Target, a bacterial SbsA Ig-like domain-containing protein: MTLIRKRRIWWEHVPEAASYVVYVSMDRDVFDPNRFAWEATPGVIFKPVTGKTELTIPDDWPEFPTESGTYHIGITSKDELENQSDPFVSSAQFKFRSPPPPLKGGIDSL

Starting binder, a 114-residue nanobody: QVQLVESGGGLVQAGGSLRLSCAASGSLSDFYLMGWYRQAPGKQRELVAAIIMEGRITYADSVKGRFTLSRDNAKNTVYLQMNSLKPEDTAVYYCNVKWAAEYWGQGTQVTVSS

Folding the sequences together gives this model.
């Protein structure tokens, strides 16, 4: 089992949202809201979230991929009528098999 | 853990019909995506039909009006009814399920003769 550093995915609450969906892909082009059935693209996985605006990897999502690489995270909100927003996309490099690089100054606001 | 068992493929003449089944075993929640993809030799795997979250059903343009996707939640089974089959529908058909992870079936061959 590859050692996995914990990661936190978070977003600001949307007042109209009844829930959220967090999508993950290694292909950023998936998150085009005009793309036909982008949620169904092979390799895309997702986790619905209700009642909070964060997930900790792996604790809240043990199925999250363990391969090192660049991951693109798309987050949507859903209202009470099941309308889904366009995704807000953020990207992160997950390196599960290397120590973190020596950091450089000024990192104190986590 | 989810395991998928596909059935219903085979050889059929153009204009005929087949019904594919994909039974999912294991624990599934009330929220998942289930669908069918196909891959012809030398081509990329393409979406055929899927039930996307909340029960939305989507079809590739090439199969609309001819194929019908349905789900029996009591049996954790997805069905693809394929009518008016054409030789260009010949492919290996794969069942796909997404729930926090992604699962694929082994594939079932569909061959449509002219």

The site comprised the target's F36–P48 stretch, which runs from a loop through a short helix and another loop into a strand, together with nearby residues including V21, W61, E63, K78 and E82. Numbering is sequential along each chain and follows no antibody scheme. All structures and effects on binding came from a structure prediction model's assessment of the interface, and none was measured.

## Mutant 1: L33I, I52V, A101V

The binder's L33 (CDR1) lay against the target's E39, A40 and F46, I52 (CDR2) had no lasting contact, and A101 (CDR3) touched the target's E63. Together, the changes were predicted to diminish binding. I33 lost A40, V52 remained unengaged and V101 kept E63. Elsewhere, the binder's T58 reached A37 and its W99 formed a backbone hydrogen bond with F46, so the contacts offered no clear explanation.

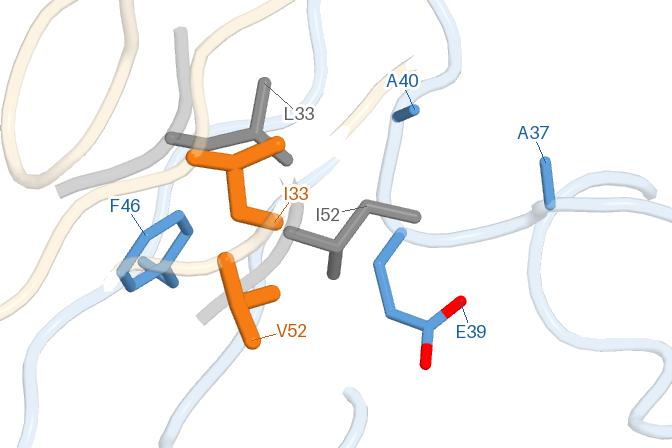
L33I and I52V, with old side chains in gray, new ones in orange and the target's A37, E39, A40 and F46 in blue. Dashes in these pictures mark polar contacts in a single prediction; the text follows the consensus of the predictions, so the two can differ.

## Mutant 2: Y59F, E102L

In CDR2, Y59 only grazed the target's F36, while E102 in CDR3 rested on the target's P42 and hydrogen-bonded to its G43 backbone. This mutant was expected to be a much weaker binder. It could not be placed reliably on the target. Leucine's side chain cannot hydrogen-bond, a plausible cause, although Y59F was not tested separately.

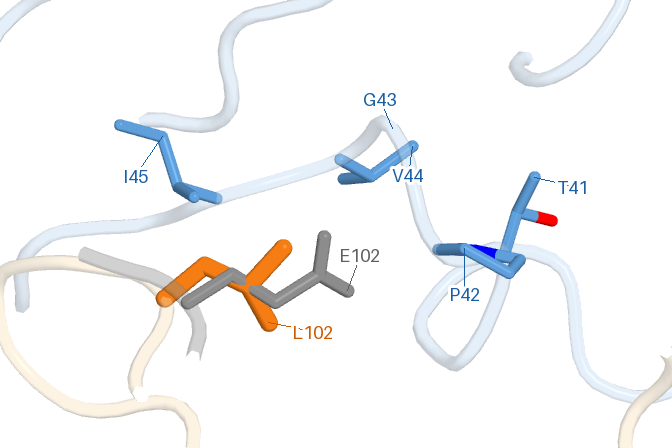
E102L beside target residues T41 to I45.

## Mutant 3: E102Y

Here only E102, the binder's link to the target's P42 and G43, was replaced. The predicted effect was strongly negative, and no dependable complex emerged. Tyrosine can hydrogen-bond, but its rigid, uncharged ring probably could not mimic glutamate against this loop.

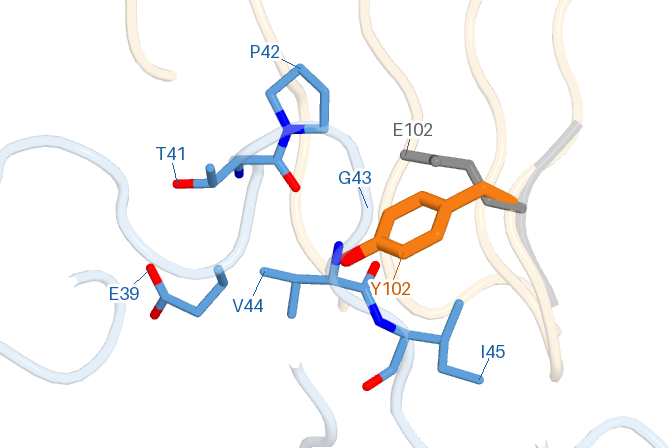
E102Y laid onto the earlier design's pose, near the target's E39 and T41 to I45.

## Mutant 4: M53N, E54Q, A101E

The binder's M53 touched the target's V21 and F46, E54 formed a salt bridge with K78 while lying against the like-charged E82, and A101 met E63. Replacing them was predicted to diminish binding sharply. The pose became uncertain. Asparagine suits a hydrophobic patch poorly, glutamine cannot form a salt bridge, and E101 might repel E63, but these possibilities could not be separated.

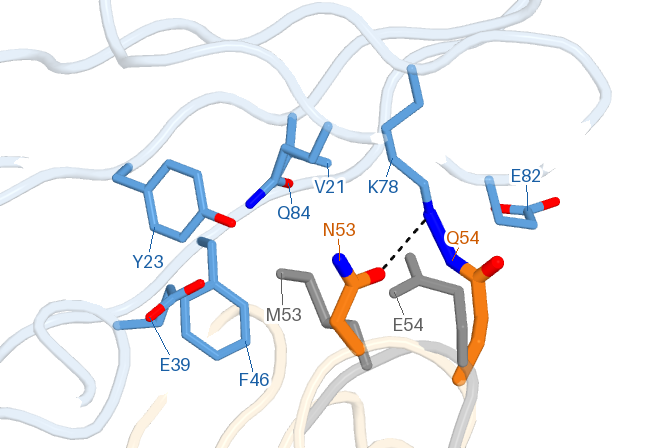
M53N and E54Q near the target's V21, F46, K78 and E82.

## Mutant 5: L33Y, E54K

These changes replaced L33, which met the target's E39, A40 and F46, and reversed the charge of E54, the partner of its K78. Predicted binding was essentially unchanged, and the starting sequence remained the best design so far. Y33 kept A40 and F46, while K54 had no stable contact. The binder's Y32 took over P48 from F31 and also met F46, and its K98 bonded to the E39 backbone. The K78 salt bridge thus seemed dispensable, or at least replaceable.

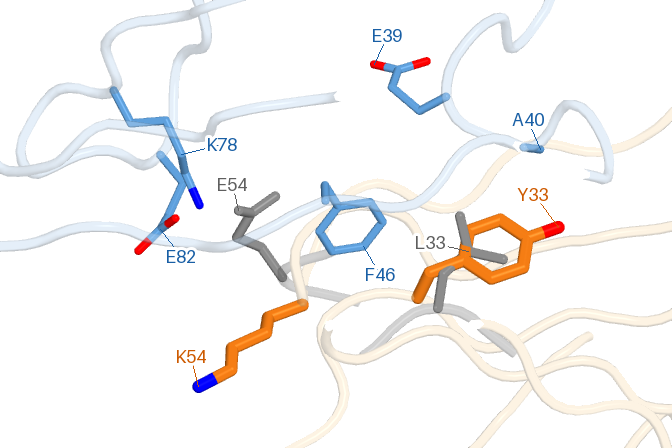
L33Y and E54K with the target's E39, A40, F46, K78 and E82.

## Mutant 6: E102D

This change shortened the acidic side chain that reached the target's P42 and G43. The mutant was expected to be a weaker binder, and its placement was unreliable. Charge alone was apparently insufficient, perhaps because glutamate's extra carbon was needed to reach the G43 backbone.

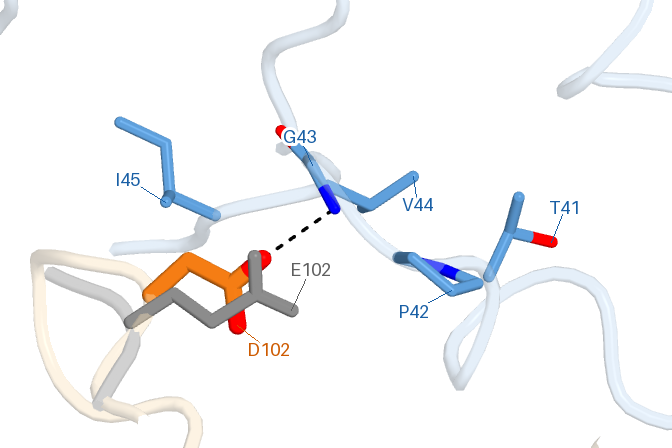
E102D next to target residues T41 to I45.

## Mutant 7: E54T, E102L

Both binder glutamates were replaced, E54 beside the target's K78 and E82, and E102 beside its P42 and G43. The predicted effect was heavily negative, with no trustworthy pose. E102L was the likelier cause, since every change at that position had fared poorly, whereas mutant 5 had tolerated losing E54.

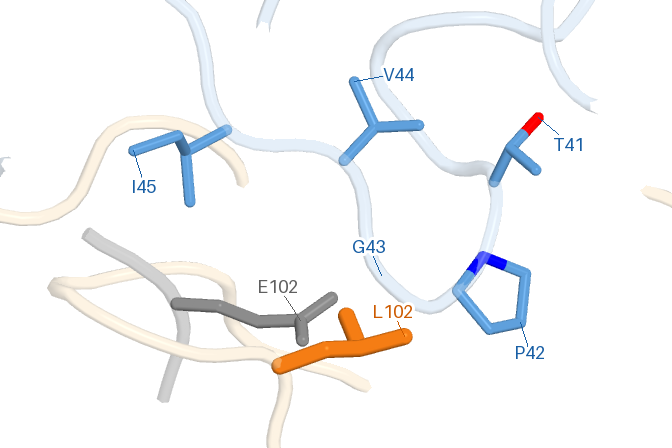
E102L against target residues T41 to I45.

## Mutant 8: M34L, W99G

The binder's M34 had no persistent target contact, and W99 in CDR3 leaned on the target's P48. The pair was predicted to boost binding and was carried forward in the best design so far. L34 stayed out of contact, while G99 formed a backbone-to-backbone hydrogen bond with the target's F46. The binder's Y32 met F46 and replaced F31 on P48. Glycine may have eased CDR3 alongside the target strand, although mutant 1 had made the same bond with tryptophan, and M34L may have contributed.

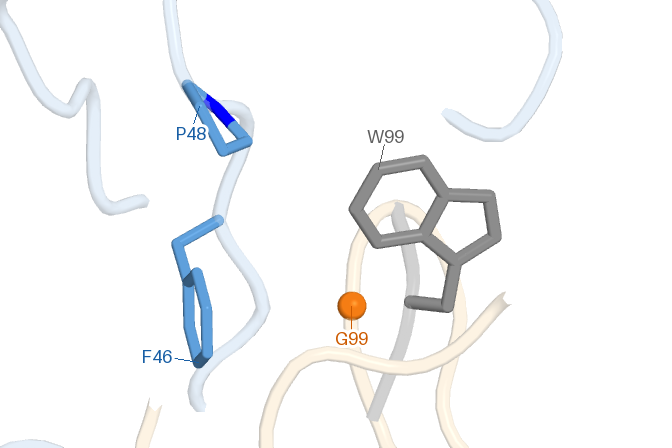
W99G near the target's F46 and P48.

## Mutant 9: L33E, Y59M, G99I

L33 now lay against the target's A40 and F46, Y59 brushed F36, and G99 bonded to the F46 backbone. A much weaker binder was expected from these changes. No reliable arrangement was found. E33 would bring charge to a hydrophobic patch near the target's acidic E39, and the branched I99 might disturb backbone pairing, but neither was isolated.

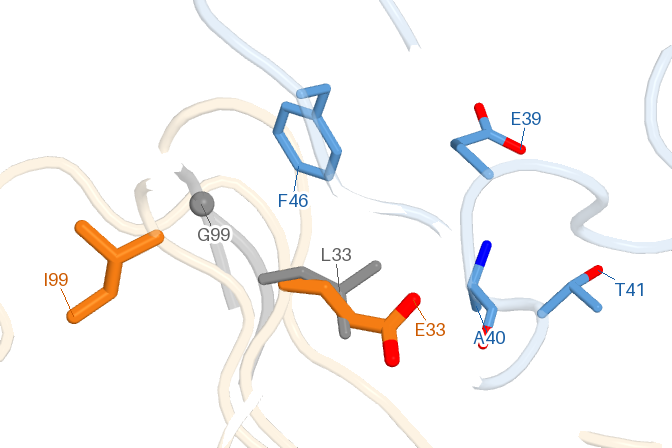
L33E and G99I laid onto the earlier design's pose, with the target's E39, A40, T41 and F46.

## Mutant 10: A101V

The binder's A101, which touched the target's E63, was enlarged to valine. The predicted effect was neutral, and the change was not kept. V101 still met E63, and the binder's A100 gained contact with K47. The position seemed to have room for valine without rewarding it.

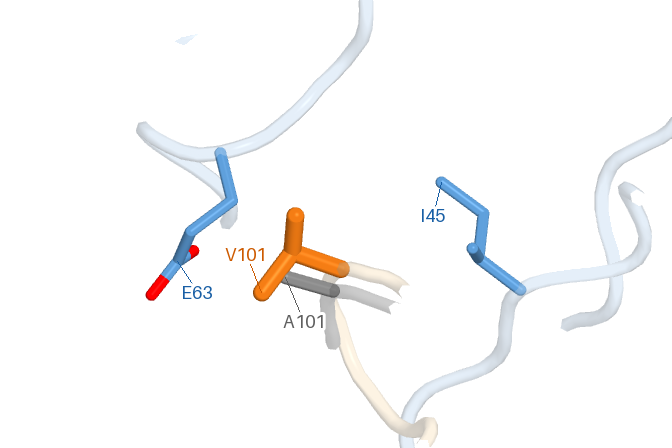
A101V beside the target's I45 and E63.

## Mutant 11: A100K, A101K

The binder's A100 made backbone hydrogen bonds to the target's F46 and W61 and touched W61 and E63, while A101 also touched E63. The two lysines were predicted to diminish binding. These contacts survived, but neither lysine formed a salt bridge with E63, and K100 lay against the target's K47. Repulsion between these positive charges was a possible cause.

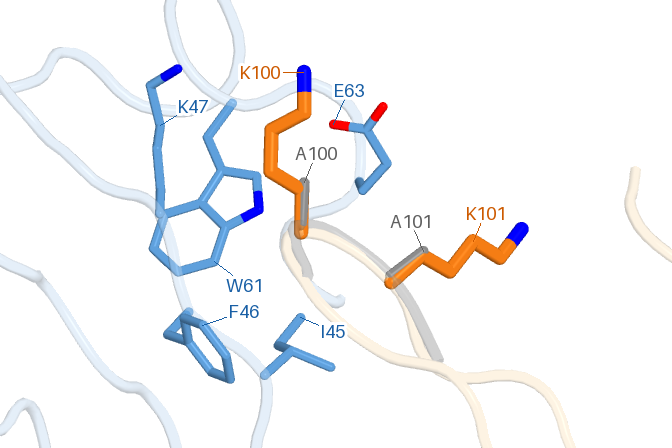
A100K and A101K among the target's I45, F46, K47, W61 and E63.

## Mutant 12: L33K, Y59I

The binder's L33 sat against the target's A40 and F46, and Y59 had only marginal contact with F36. For this pair the predicted effect was severely negative, and the complex could not be modelled with confidence. As in mutant 9, charge at position 33 may have suited the hydrophobic patch badly, but both mutants also lost Y59, which might support the nanobody's own structure.

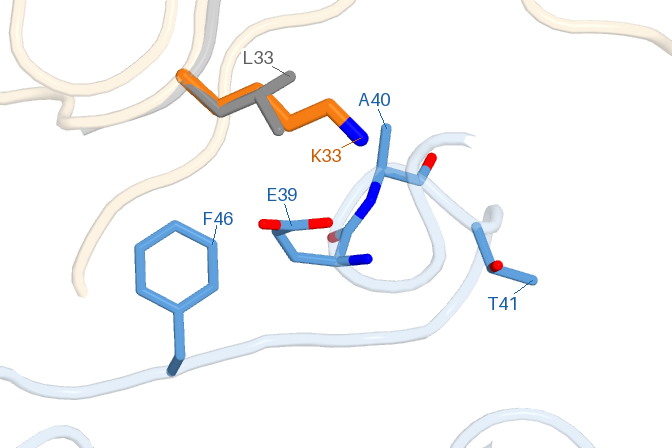
L33K laid onto the earlier design's pose, near the target's E39, A40, T41 and F46.

## Mutant 13: L33I, I52K, T58S

Beforehand, L33 met the target's A40 and F46, I52 made no steady contact, and T58 skimmed F36 and A37. The mutant was expected to be a stronger binder and became the best design so far. I33 touched E39, A40 and F46, K52 formed a salt bridge with E39, and S58 settled against F36, although the binder's M53 lost V21 and F46. The new charge pair was an appealing explanation, but credit belonged to the changes as a group.

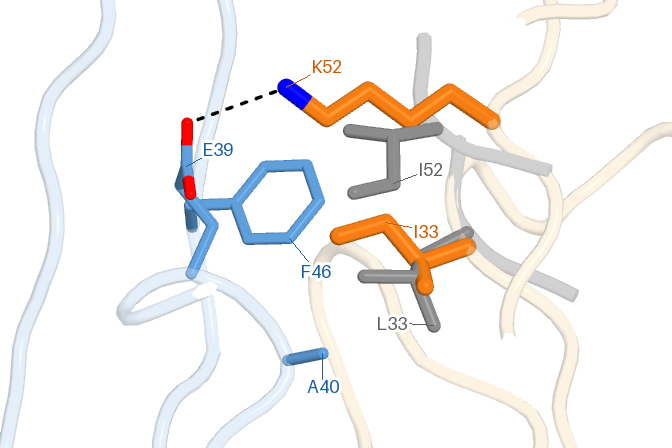
L33I and I52K with the target's E39, A40 and F46.

## Mutant 14: I33A, S58D, G99L

The binder's I33 covered the target's E39, A40 and F46, S58 touched F36, and G99 paired with the F46 backbone. Changing them was predicted to diminish binding greatly, and left no credible pose. Alanine may have underfilled the hydrophobic patch, aspartate may have been unwelcome beside F36, or leucine may have disturbed the backbone pairing.

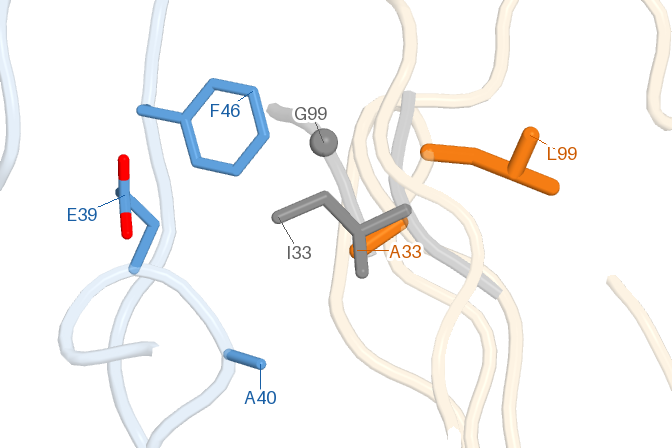
I33A and G99L laid onto the earlier design's pose, beside the target's E39, A40 and F46.

## Mutant 15: M53W

By this stage the binder's M53 had no lasting contact with the target. The predicted effect of tryptophan was positive, making this the best design so far. W53 lay against the target's F46 and hydrogen-bonded to E82. The binder's F31 engaged V21, F46 and P48 as Y32 withdrew, and K98 lost its bond to the V44 backbone. The indole probably suited this spot because it offered both an aromatic face and a hydrogen-bond donor.

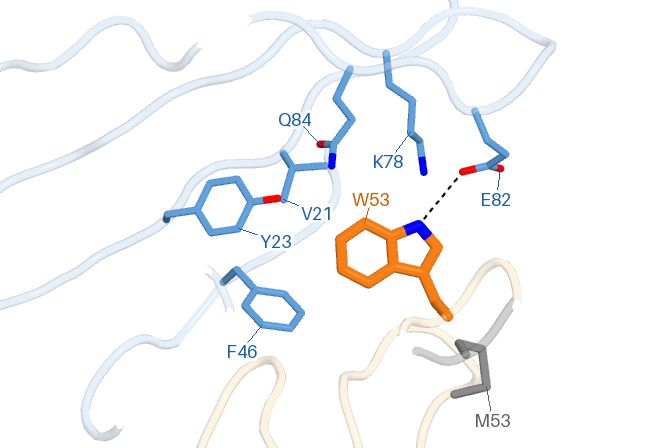
M53W among the target's V21, Y23, F46, K78, E82 and Q84.

## Mutant 16: A101P

Proline replaced the binder's A101, next to the target's E63. The result was expected to be a far weaker binder. P101 kept E63 and the binder's K98 regained its V44 bond, but F31 lost V21 and F46, and W53 lost F46. Since valine had been tolerated, proline's backbone constraint probably mattered more than its size, shifting the loops on the target.

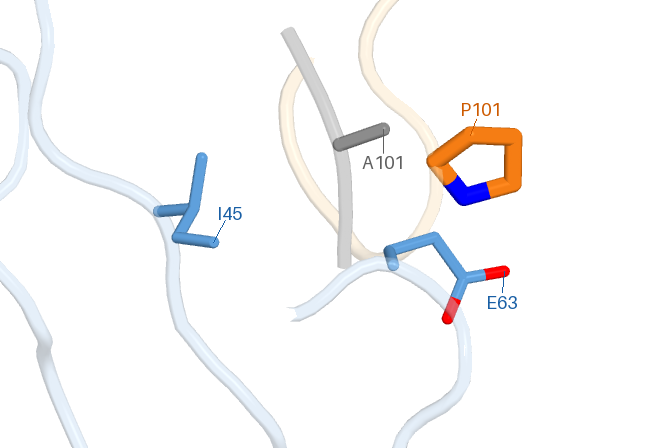
A101P near the target's I45 and E63.

## The final design and the target's preferences

Mutant 15 was the best overall, combining L33I, M34L, I52K, M53W, T58S and W99G. It had a confidently modelled interface and was expected to be a much stronger binder than the start.

Final sequence: QVQLVESGGGLVQAGGSLRLSCAASGSLSDFYILGWYRQAPGKQRELVAAIKWEGRISYADSVKGRFTLSRDNAKNTVYLQMNSLKPEDTAVYYCNVKGAAEYWGQGTQVTVSS

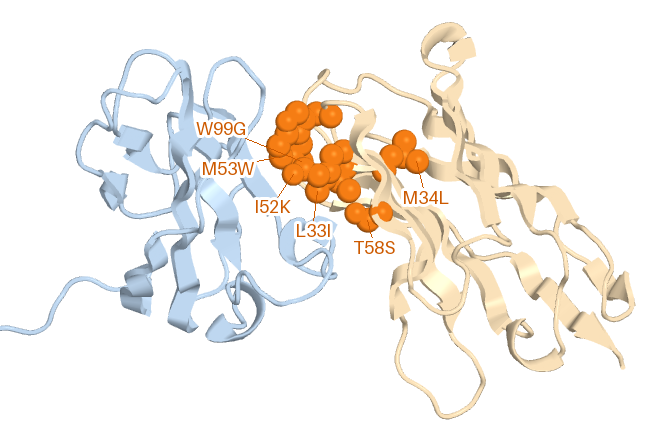
The final complex, with the target in pale blue, the binder in pale orange and side chains differing from the start as orange spheres.

The predictions favored hydrophobic cover of the target's F46 by the binder's F31, I33 and W53, with the tryptophan also bonding to E82. They favored a CDR3 that paired with the F46 backbone through G99 and A100, carried a small residue at 101, and kept glutamate at 102 for the target's P42 and G43. Lysine at 52, opposite E39, and serine at 58, against F36, belonged to a favorable combination. The binder's Y37 and K98, which bonded to the target backbone around A40, and L47 and W104, which touched F36 and P42, were never varied.

The predictions argued most directly against replacing E102, even with aspartate, and against proline at 101. From combined changes only, they also disfavored charge or alanine at 33, isoleucine or leucine at 99, charged residues at 100 and 101, and the loss of Y59.